A lone tryptophan sits on a helix in this binding site, with a glutamate and a glutamine close by and a cluster of hydrophobic side chains around it. The site belongs to our target, a bacterial ABM domain-containing protein, and the binder is a 126-residue nanobody.

Target sequence: MFIVANRIPVAVDWQDEFENRFRQRVGQIDQQAGFVSMQILKPVSEGAPYIVFTSWQDEAAFEAWVQSEGFKLSHQNPLPKEAFTGRPMIEKHQVVIST

Starting nanobody: QVQLVESGGALVQPGGSLRLSCAASGFTVSSYNNRWYRQAPGKEREWVAAIGSSTGYTTYEDSVKGRFTISRDDARNTVYLQMNSLKPEDTAVYYCAALDYSLIYMFANEDDYFHWGQGTQVTVSS

Predicted complex (target, then binder):
């Protein structure tokens, strides 16, 4: 299982709108072959970012999503730049243990 | 400072071959989704090929399947496009690009969440 975690520092005034955008977008990614799940992680620790946490059967499934029309359509209406308090960071992981 | 520099564009006859190179600095090519795009005069830029991070998953636009091969050399931090059986309709400026997935929530325009090279001209003419 392949994990993509996009770490996104979101300004307090924009947190509700950030979350609402994902509620509206779930239908596009849910139909992608090899998609397993998406979780939007709200920080509970001071200074921690949101994480858009996606799980895929393998890396090829993620790369196919990135290249799809569904991906393009899902990213046509971004939040304005002031919604972000810092630079997002992406992390990619292979699941090695699951219980 | 992410930077991409294309090279290898040339004038060739139909049926010929070229290899384009895209030298990267400021990032590791195996960590990004790397792509080739092309733009013919008077037309919109179109996607040609992509190579995924880590595993190197490749995809191609239908008109180039079987003729073009995208690859990378991690030791040289370079992405390649091998173009065989070239046709006049392949004439374009070819751009390499690297998708910065961290930026997808900040920009509306697809072109703004890629890092782009300056382009290299390929001309297929007899």
């Amino acid at each position: 299982m392949f994990i993509v975690a996009n770490r996104i520092p979101v300004a307090v005034d924009w947190q509700d709108e950030f979350e609402n955008r994902f509620r509206q977008r779930v239908g596009q990614i849910d139909q992608q072959a090899g998609f397993v799940s998406m979780q939007i992680l709200k920080p509970v620790s001071e200074g921690a970012p949101y994480i858009v946490f996606t799980s895929w059967q393998d890396e090829a499934a993620f790369e196919a999503w990135v290249q799809s029309e569904g991906f393009k359509l899902s990213h046509q209406n971004p939040l304005p730049k002031e919604a972000f308090t810092g630079r997002p960071m992406i992390e990619k992981h292979q699941v090695v243990i699951s219980t | 400072q992410v930077q991409l520099v294309e090279s290898g564009g040339a004038l060739v006859q139909p049926g010929g071959s070229l290899r384009l190179s895209c030298a990267a600095s400021g990032f590791t090519v195996s960590s990004y989704n790397n792509r080739w795009y092309r733009q013919a005069p008077g037309k919109e830029r179109e996607w040609v090929a992509a190579i995924g991070s880590s595993t190197g998953y490749t995809t191609y636009e239908d008109s180039v399947k079987g003729r073009f091969t995208i690859s990378r050399d991690d030791a040289r931090n370079t992405v390649y496009l091998q173009m065989n059986s070239l046709k006049p309709e392949d004439t374009a400026v070819y751009y390499c690009a690297a998708l910065d997935y961290s930026l997808i929530y900040m920009f509306a325009n697809e072109d703004d969440y890629f890092h782009w090279g300056q382009g290299t001209q390929v001309t297929v003419s007899s």

Numbering is sequential along each chain and follows no antibody scheme. At the start, the nanobody's CDR1 and CDR2 loops meet the target helix carrying E63, W65 and Q67, while CDR3 reaches the target's F22, V52 and F84. Each variant mutates the parent sequence, the best nanobody so far. Every structure here, and every gain, loss or tie, is computed rather than measured.

## Variant 1

Does A50V/L99I/E110D raise binding?

Prediction: It doesn't; it lowers it.

In the parent, A50 rests against the target's Q67, L99 against its V66, and E110 forms a salt bridge with its K72. The mutations add branching near the backbone at two positions and shorten the acid at the third. Any of these could spoil the fit, but the variant cannot be placed reliably on the target, so the cause stays open.

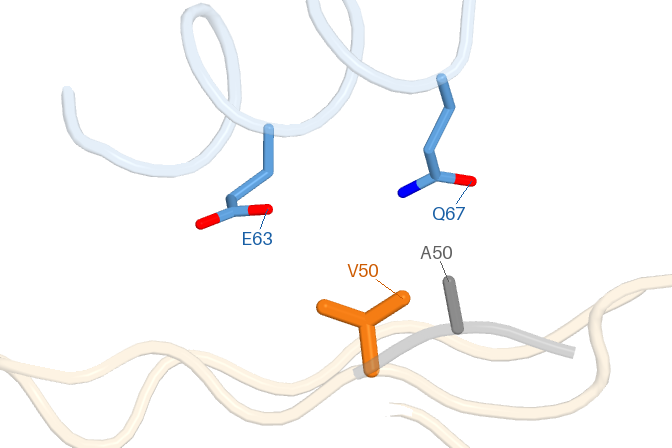
A50V beside target E63 and Q67, with the old side chain gray, the new one orange and target residues blue. These views use one predicted model apiece and draw its polar contacts as dashes; the text goes by what most predictions agree on, which may be fewer bonds.

## Variant 2

Does the S53P/Y113R variant bind the target more tightly than the parent sequence?

Prediction: No; binding is weaker.

The binder's S53 hydrogen-bonds to target E63 and K92, and its Y113 lies against target F71. Proline has neither a hydroxyl nor a backbone NH, and arginine puts a charge where two rings met. Both are plausible costs, though no dependable model of the complex emerges to separate them.

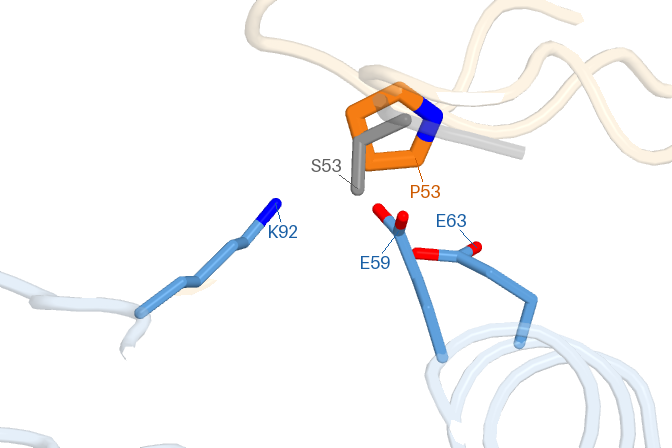
S53P with target E59, E63 and K92.

## Variant 3

Which better describes S31D/Y57V/A108G: a stronger binder than the parent, or a weaker one?

Prediction: Neither; it binds about equally.

Binder residue 31 only grazes target K92, whether serine or aspartate. V57 keeps the tyrosine's contact with target A60 but loses A64, and G108 gives up alanine's packing against target P78. These losses appear cheap, or are offset within the set. The starting sequence remains the parent.

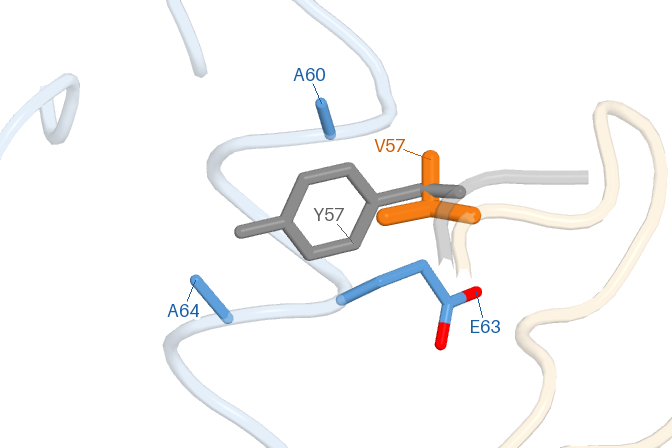
Y57V with target A60, E63 and A64.

## Variant 4

Does S54R/S102R/F107W weaken or strengthen the association with the target?

Prediction: It weakens it.

The parent's small S102 fits against target P88 and M89, while its S54 and F107 make only glancing contact. All three replacements are larger, and an arginine at 102 may crowd the target strand. That is conjecture, since the variant has no trustworthy bound structure.

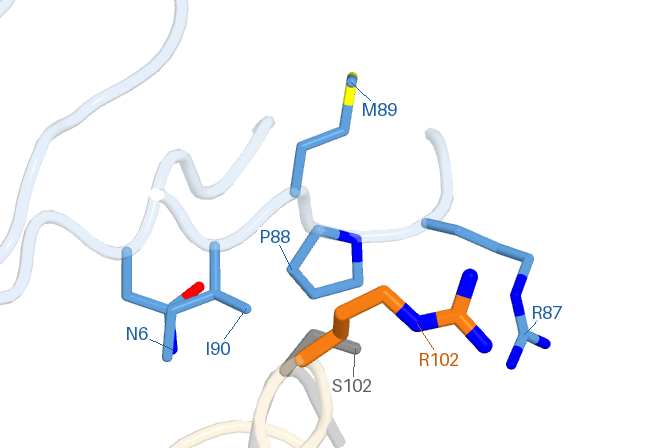
S102R with target N6, P88, M89 and I90.

## Variant 5

Were the binder to carry M106V, how would it fare relative to the parent sequence?

Prediction: Likely better.

Valine touches target F84 and P88, just as methionine does, but is shorter and less flexible, which may let CDR3 settle differently. Binder Y101 gains a hydrogen bond to target E63, while S102 and L103 pick up the target's I90 and P88, respectively. Some contacts go, including the salt bridge from binder E110 to target K72, so that bridge seems dispensable. M106V is carried forward.

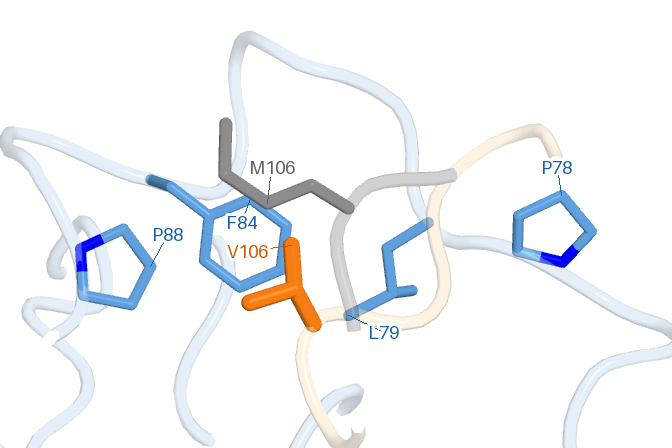
M106V with target P78, L79, F84 and P88.

## Variant 6

Does A50H/S102T increase binding?

Prediction: It doesn't; binding falls.

H50 keeps alanine's contact with target Q67 and adds a hydrogen bond to target E63, but the binder's S53 loses both its backbone and side-chain bonds to that glutamate. T102 stays on target I90 and trades M89 for P88. Histidine may be displacing a better partner for E63, although neither mutation is tested alone.

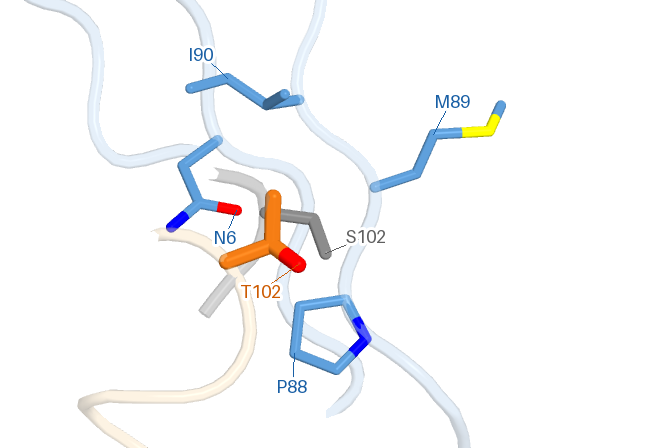
S102T with target N6, P88, M89 and I90.

## Variant 7

Does Y57V/Y105F hold the target more tightly than the parent does?

Prediction: Yes, it binds more tightly.

Without the hydroxyl, residue 105 still contacts target N6, F22, V52 and W65, exchanges I8 and M38 for T54, and gains a backbone hydrogen bond to target H75. This largely nonpolar pocket plausibly prefers a ring with no polar tip to bury. V57 lets go of target A64, but its backbone now bonds to target Q67, as does that of binder G52.

Y57V appeared earlier in a neutral variant, which hints at Y105F as the cause without isolating it. Both mutations join the parent sequence.

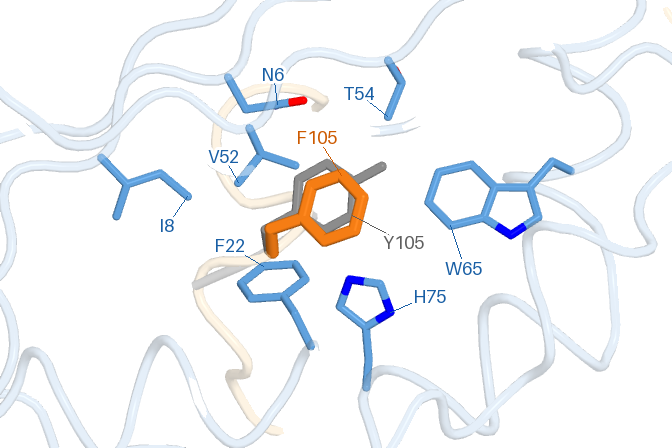
Y105F among target N6, F22, V52, T54, W65 and H75.

## Variant 8

Is N33R/T55S a stronger binder than the parent, or a weaker one?

Prediction: A much weaker one.

The binder's N33 lies against target V66 and Q67 and hydrogen-bonds to the latter. R33 keeps V66 but turns to a salt bridge with target E63, while S55 swaps threonine's packing along the helix for a bond to target E59. Although binder R35 and W47 gain bonds to target Q67, binder G52 and T59 lose theirs, and S53 loses one to target E63. The salt bridge seems to come at CDR2's expense.

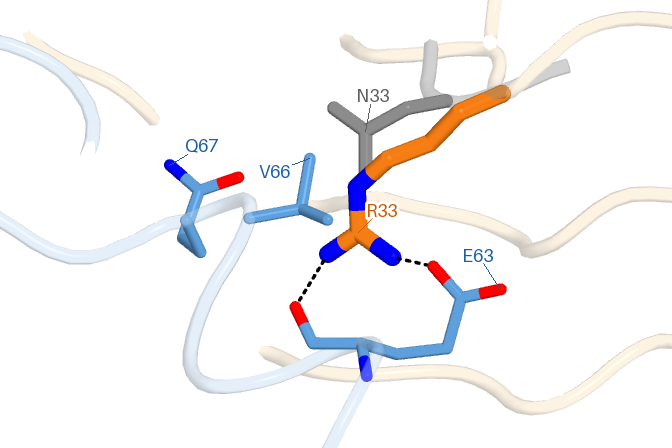
N33R with target E63, V66 and Q67.

## Variant 9

Does N33R alone weaken or strengthen the association?

Prediction: It weakens it greatly.

Here arginine both pairs with target E63 and hydrogen-bonds to target Q67, which looks attractive. Yet the binder's A50 and G52 lose their hold on Q67, and its S53 again loses a bond to E63. N33R is enough to do the damage, probably because the long side chain intrudes where CDR2 meets the helix.

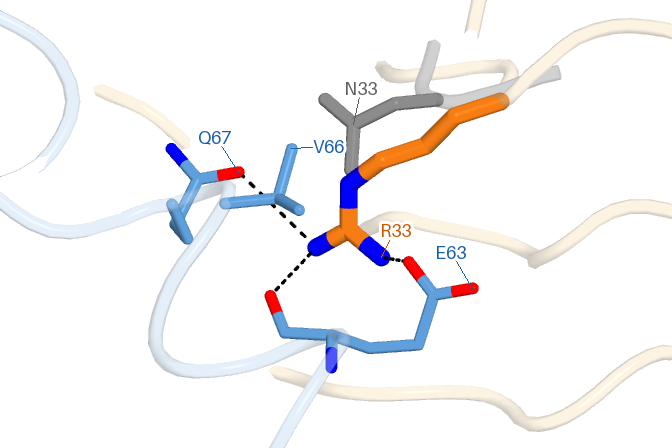
N33R beside the target's E63, V66 and Q67.

## Variant 10

How would a binder carrying N33R/A108L fare against the target, relative to the parent?

Prediction: Likely worse.

R33 makes the same salt bridge, and the same CDR2 contacts disappear. L108 reaches target F84, whereas alanine only brushes target H75 and P78. The drop is smaller than with N33R alone, so the added hydrophobic contact may repay part of the cost.

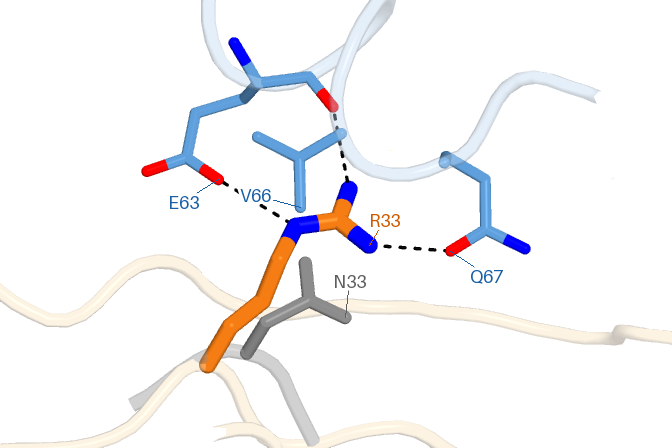
N33R and target residues E63, V66 and Q67.

## Variant 11

Does F105I/N109L raise binding?

Prediction: It doesn't; it lowers it sharply.

The parent's F105 occupies the pocket lined by target F22, V52 and W65, and its N109 leans on target P78. Isoleucine is hydrophobic too, but smaller and branched, and may fail to fill a space suited to a flat ring. No convincing bound arrangement is found, and N109L may share the blame.

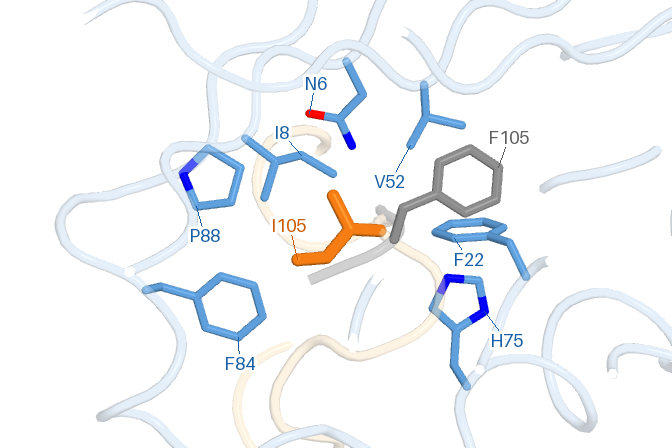
F105I among target N6, I8, F22, V52, H75 and F84.

## Variant 12

Does N33R/T55S/A108L bind more tightly than the parent sequence?

Prediction: No; binding is weaker.

R33 again pairs with target E63 while binder A50 and G52 lose target Q67. S55 scarcely reaches target E59, and L108 meets target F84. Leucine once more softens the loss, this time compared with N33R/T55S, but every variant with R33 falls below the parent.

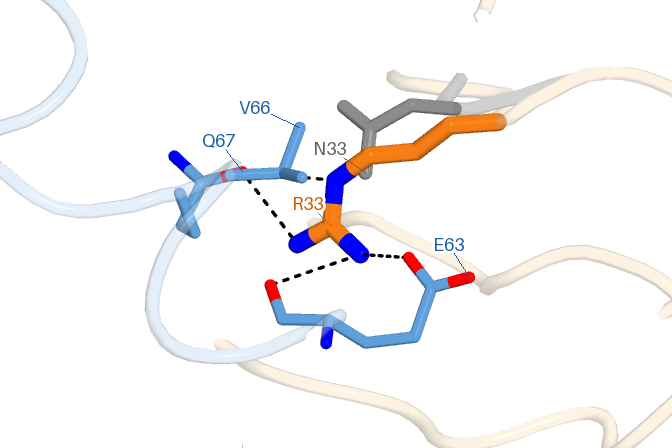
N33R next to target E63, V66 and Q67.

## Variant 13

Which better describes A50L/S53T: stronger than the parent, or weaker?

Prediction: Far weaker.

L50 touches target Q67 as alanine does, but T53 gives up serine's bonds to target E63 for one to target K92. The binder's N33 also leaves target V66 and Q67 for E63. Extra bulk at one or both positions seems to shift the polar network, much as with A50H/S102T.

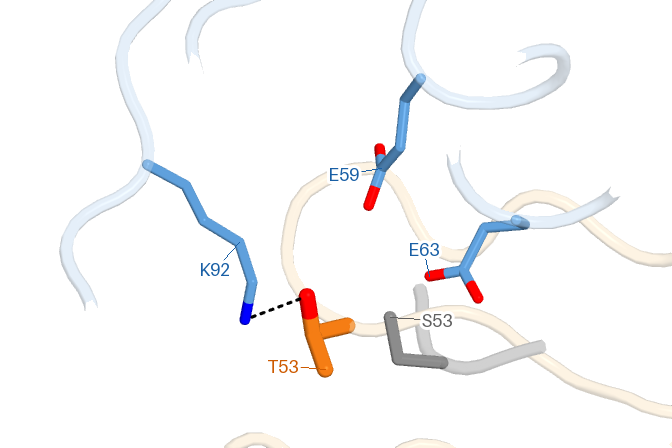
S53T with target E59, E63 and K92.

## Variant 14

Does A108L by itself weaken or strengthen the association?

Prediction: It does neither.

Like alanine, leucine only skims target H75 and P78. The contact with target F84 seen alongside R33 is absent, so its benefit apparently depends on the rest of the interface. The parent sequence is unchanged.

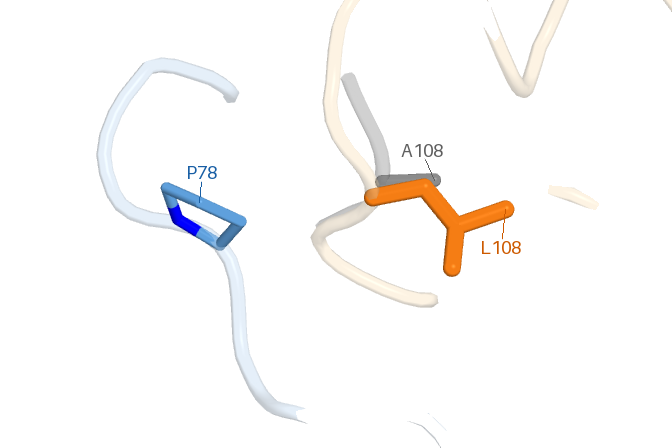
A108L near target P78.

## Variant 15

Were the binder to carry Y101N/F105Y/Y113F, how would it compare with the parent?

Prediction: Likely much worse.

The parent's Y101 spreads across target F62, V66 and I90 and hydrogen-bonds to target E63 and N6. Asparagine could hardly cover that surface. F105Y returns a hydroxyl to the pocket, while Y113F removes one from the ring beside target F71. With no reliable complex to inspect, we cannot divide the loss among them.

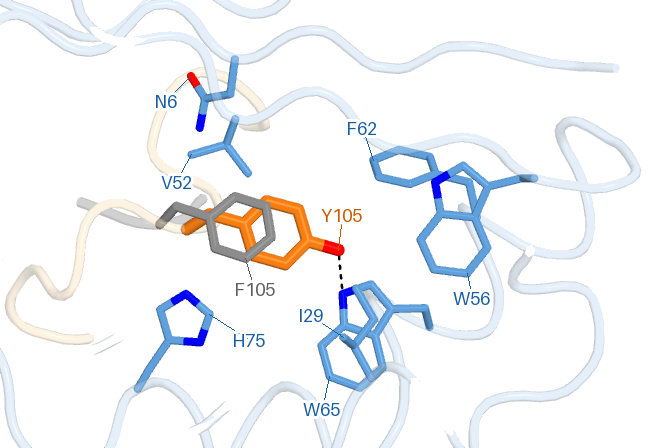
F105Y among target N6, V52, F62, W65 and H75.

## Variant 16

Does N33D/T55S/A108L raise binding?

Prediction: It does.

D33 keeps asparagine's hydrogen bond to target Q67, though not its packing. S55 stays against target A60 and now bonds to target E63 through both backbone and side chain, joined by the backbone of binder S54. Binder Y101 releases that glutamate, G52 loses its bond to target Q67, and L108 remains at the fringe.

A closer wrap of CDR2 around target E63 may explain the gain. T55S/A108L loses with arginine at 33 and wins with aspartate, so that position matters, but aspartate's advantage over asparagine is not isolated. All three mutations are carried forward.

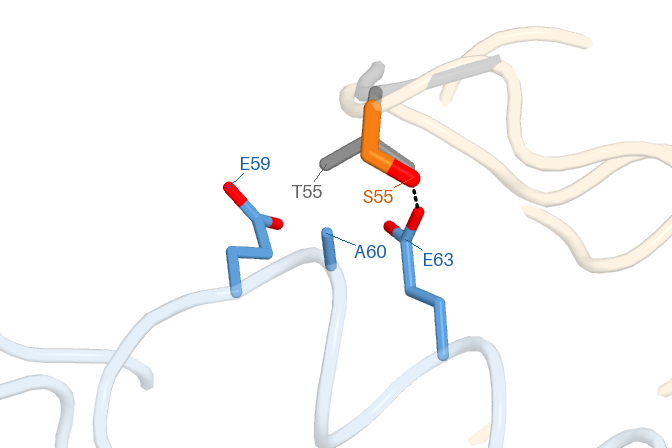
T55S with target E59, A60 and E63.

## Variant 17

Does D33N/L99I/F105Y bind the target more tightly than the parent sequence?

Prediction: No; binding is much weaker.

In the parent, D33 bonds to target Q67, L99 covers target V66 and F71, and F105 fills the pocket. The variant yields no credible placement, so its contacts cannot explain the result. Still, L99I and F105Y have each appeared in another losing combination, which casts suspicion on both.

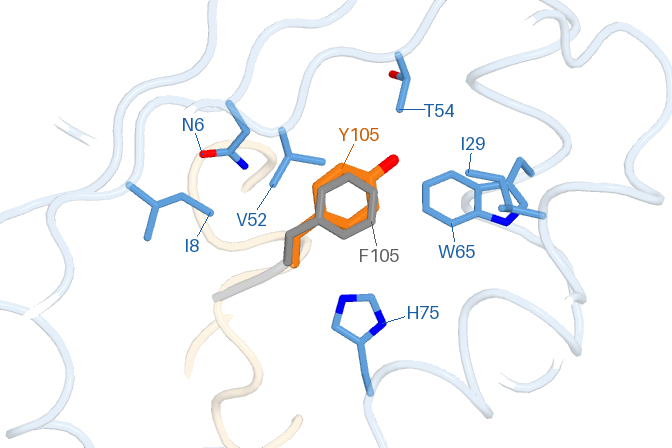
F105Y among target N6, I8, V52, T54, W65 and H75.

## What the target wants

The best design is variant 16, which carries N33D/T55S/Y57V/Y105F/M106V/A108L relative to the start. It is predicted to bind far better than the starting nanobody, with moderate confidence in the modelled interface.

Final nanobody: QVQLVESGGALVQPGGSLRLSCAASGFTVSSYDNRWYRQAPGKEREWVAAIGSSSGVTTYEDSVKGRFTISRDDARNTVYLQMNSLKPEDTAVYYCAALDYSLIFVFLNEDDYFHWGQGTQVTVSS

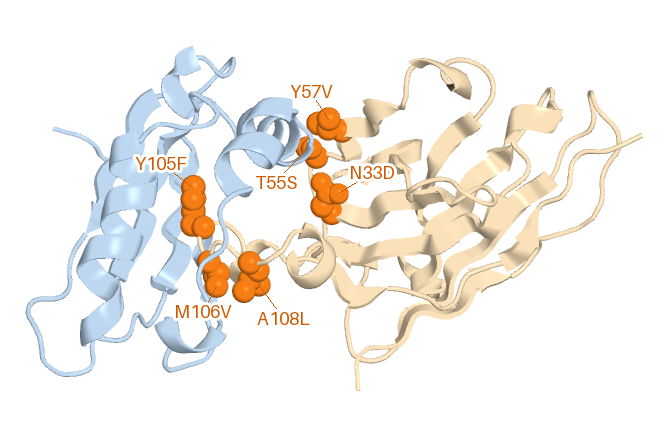
The final complex, with the target pale blue, the binder pale orange and side chains that differ from the start as orange spheres.

In CDR3, the predictions favor hydrophobic side chains of the appropriate shape: phenylalanine at 105 for the target's F22, V52 and W65 pocket, and a compact valine at 106 against its F84 and P88. M106V is the only improvement on a parent traced to a single mutation. Binder L99 and Y101 cover target V66, and F107 ends up against target F18, F22 and L79. Position 108 accepts alanine or leucine.

Along the helix, they favor small residues that leave room for hydrogen bonds. Binder serines 53 to 55 surround target E63, while D33, A50, T59 and the backbone of V57 meet target Q67.

They disfavor arginine at binder position 33 and, on the evidence of combined mutations, extra bulk at 50 or 102, replacement of S53, L99 or Y101, and tyrosine or isoleucine at 105. In these models, a new salt bridge to the helix is a poor trade for CDR2's close fit against it.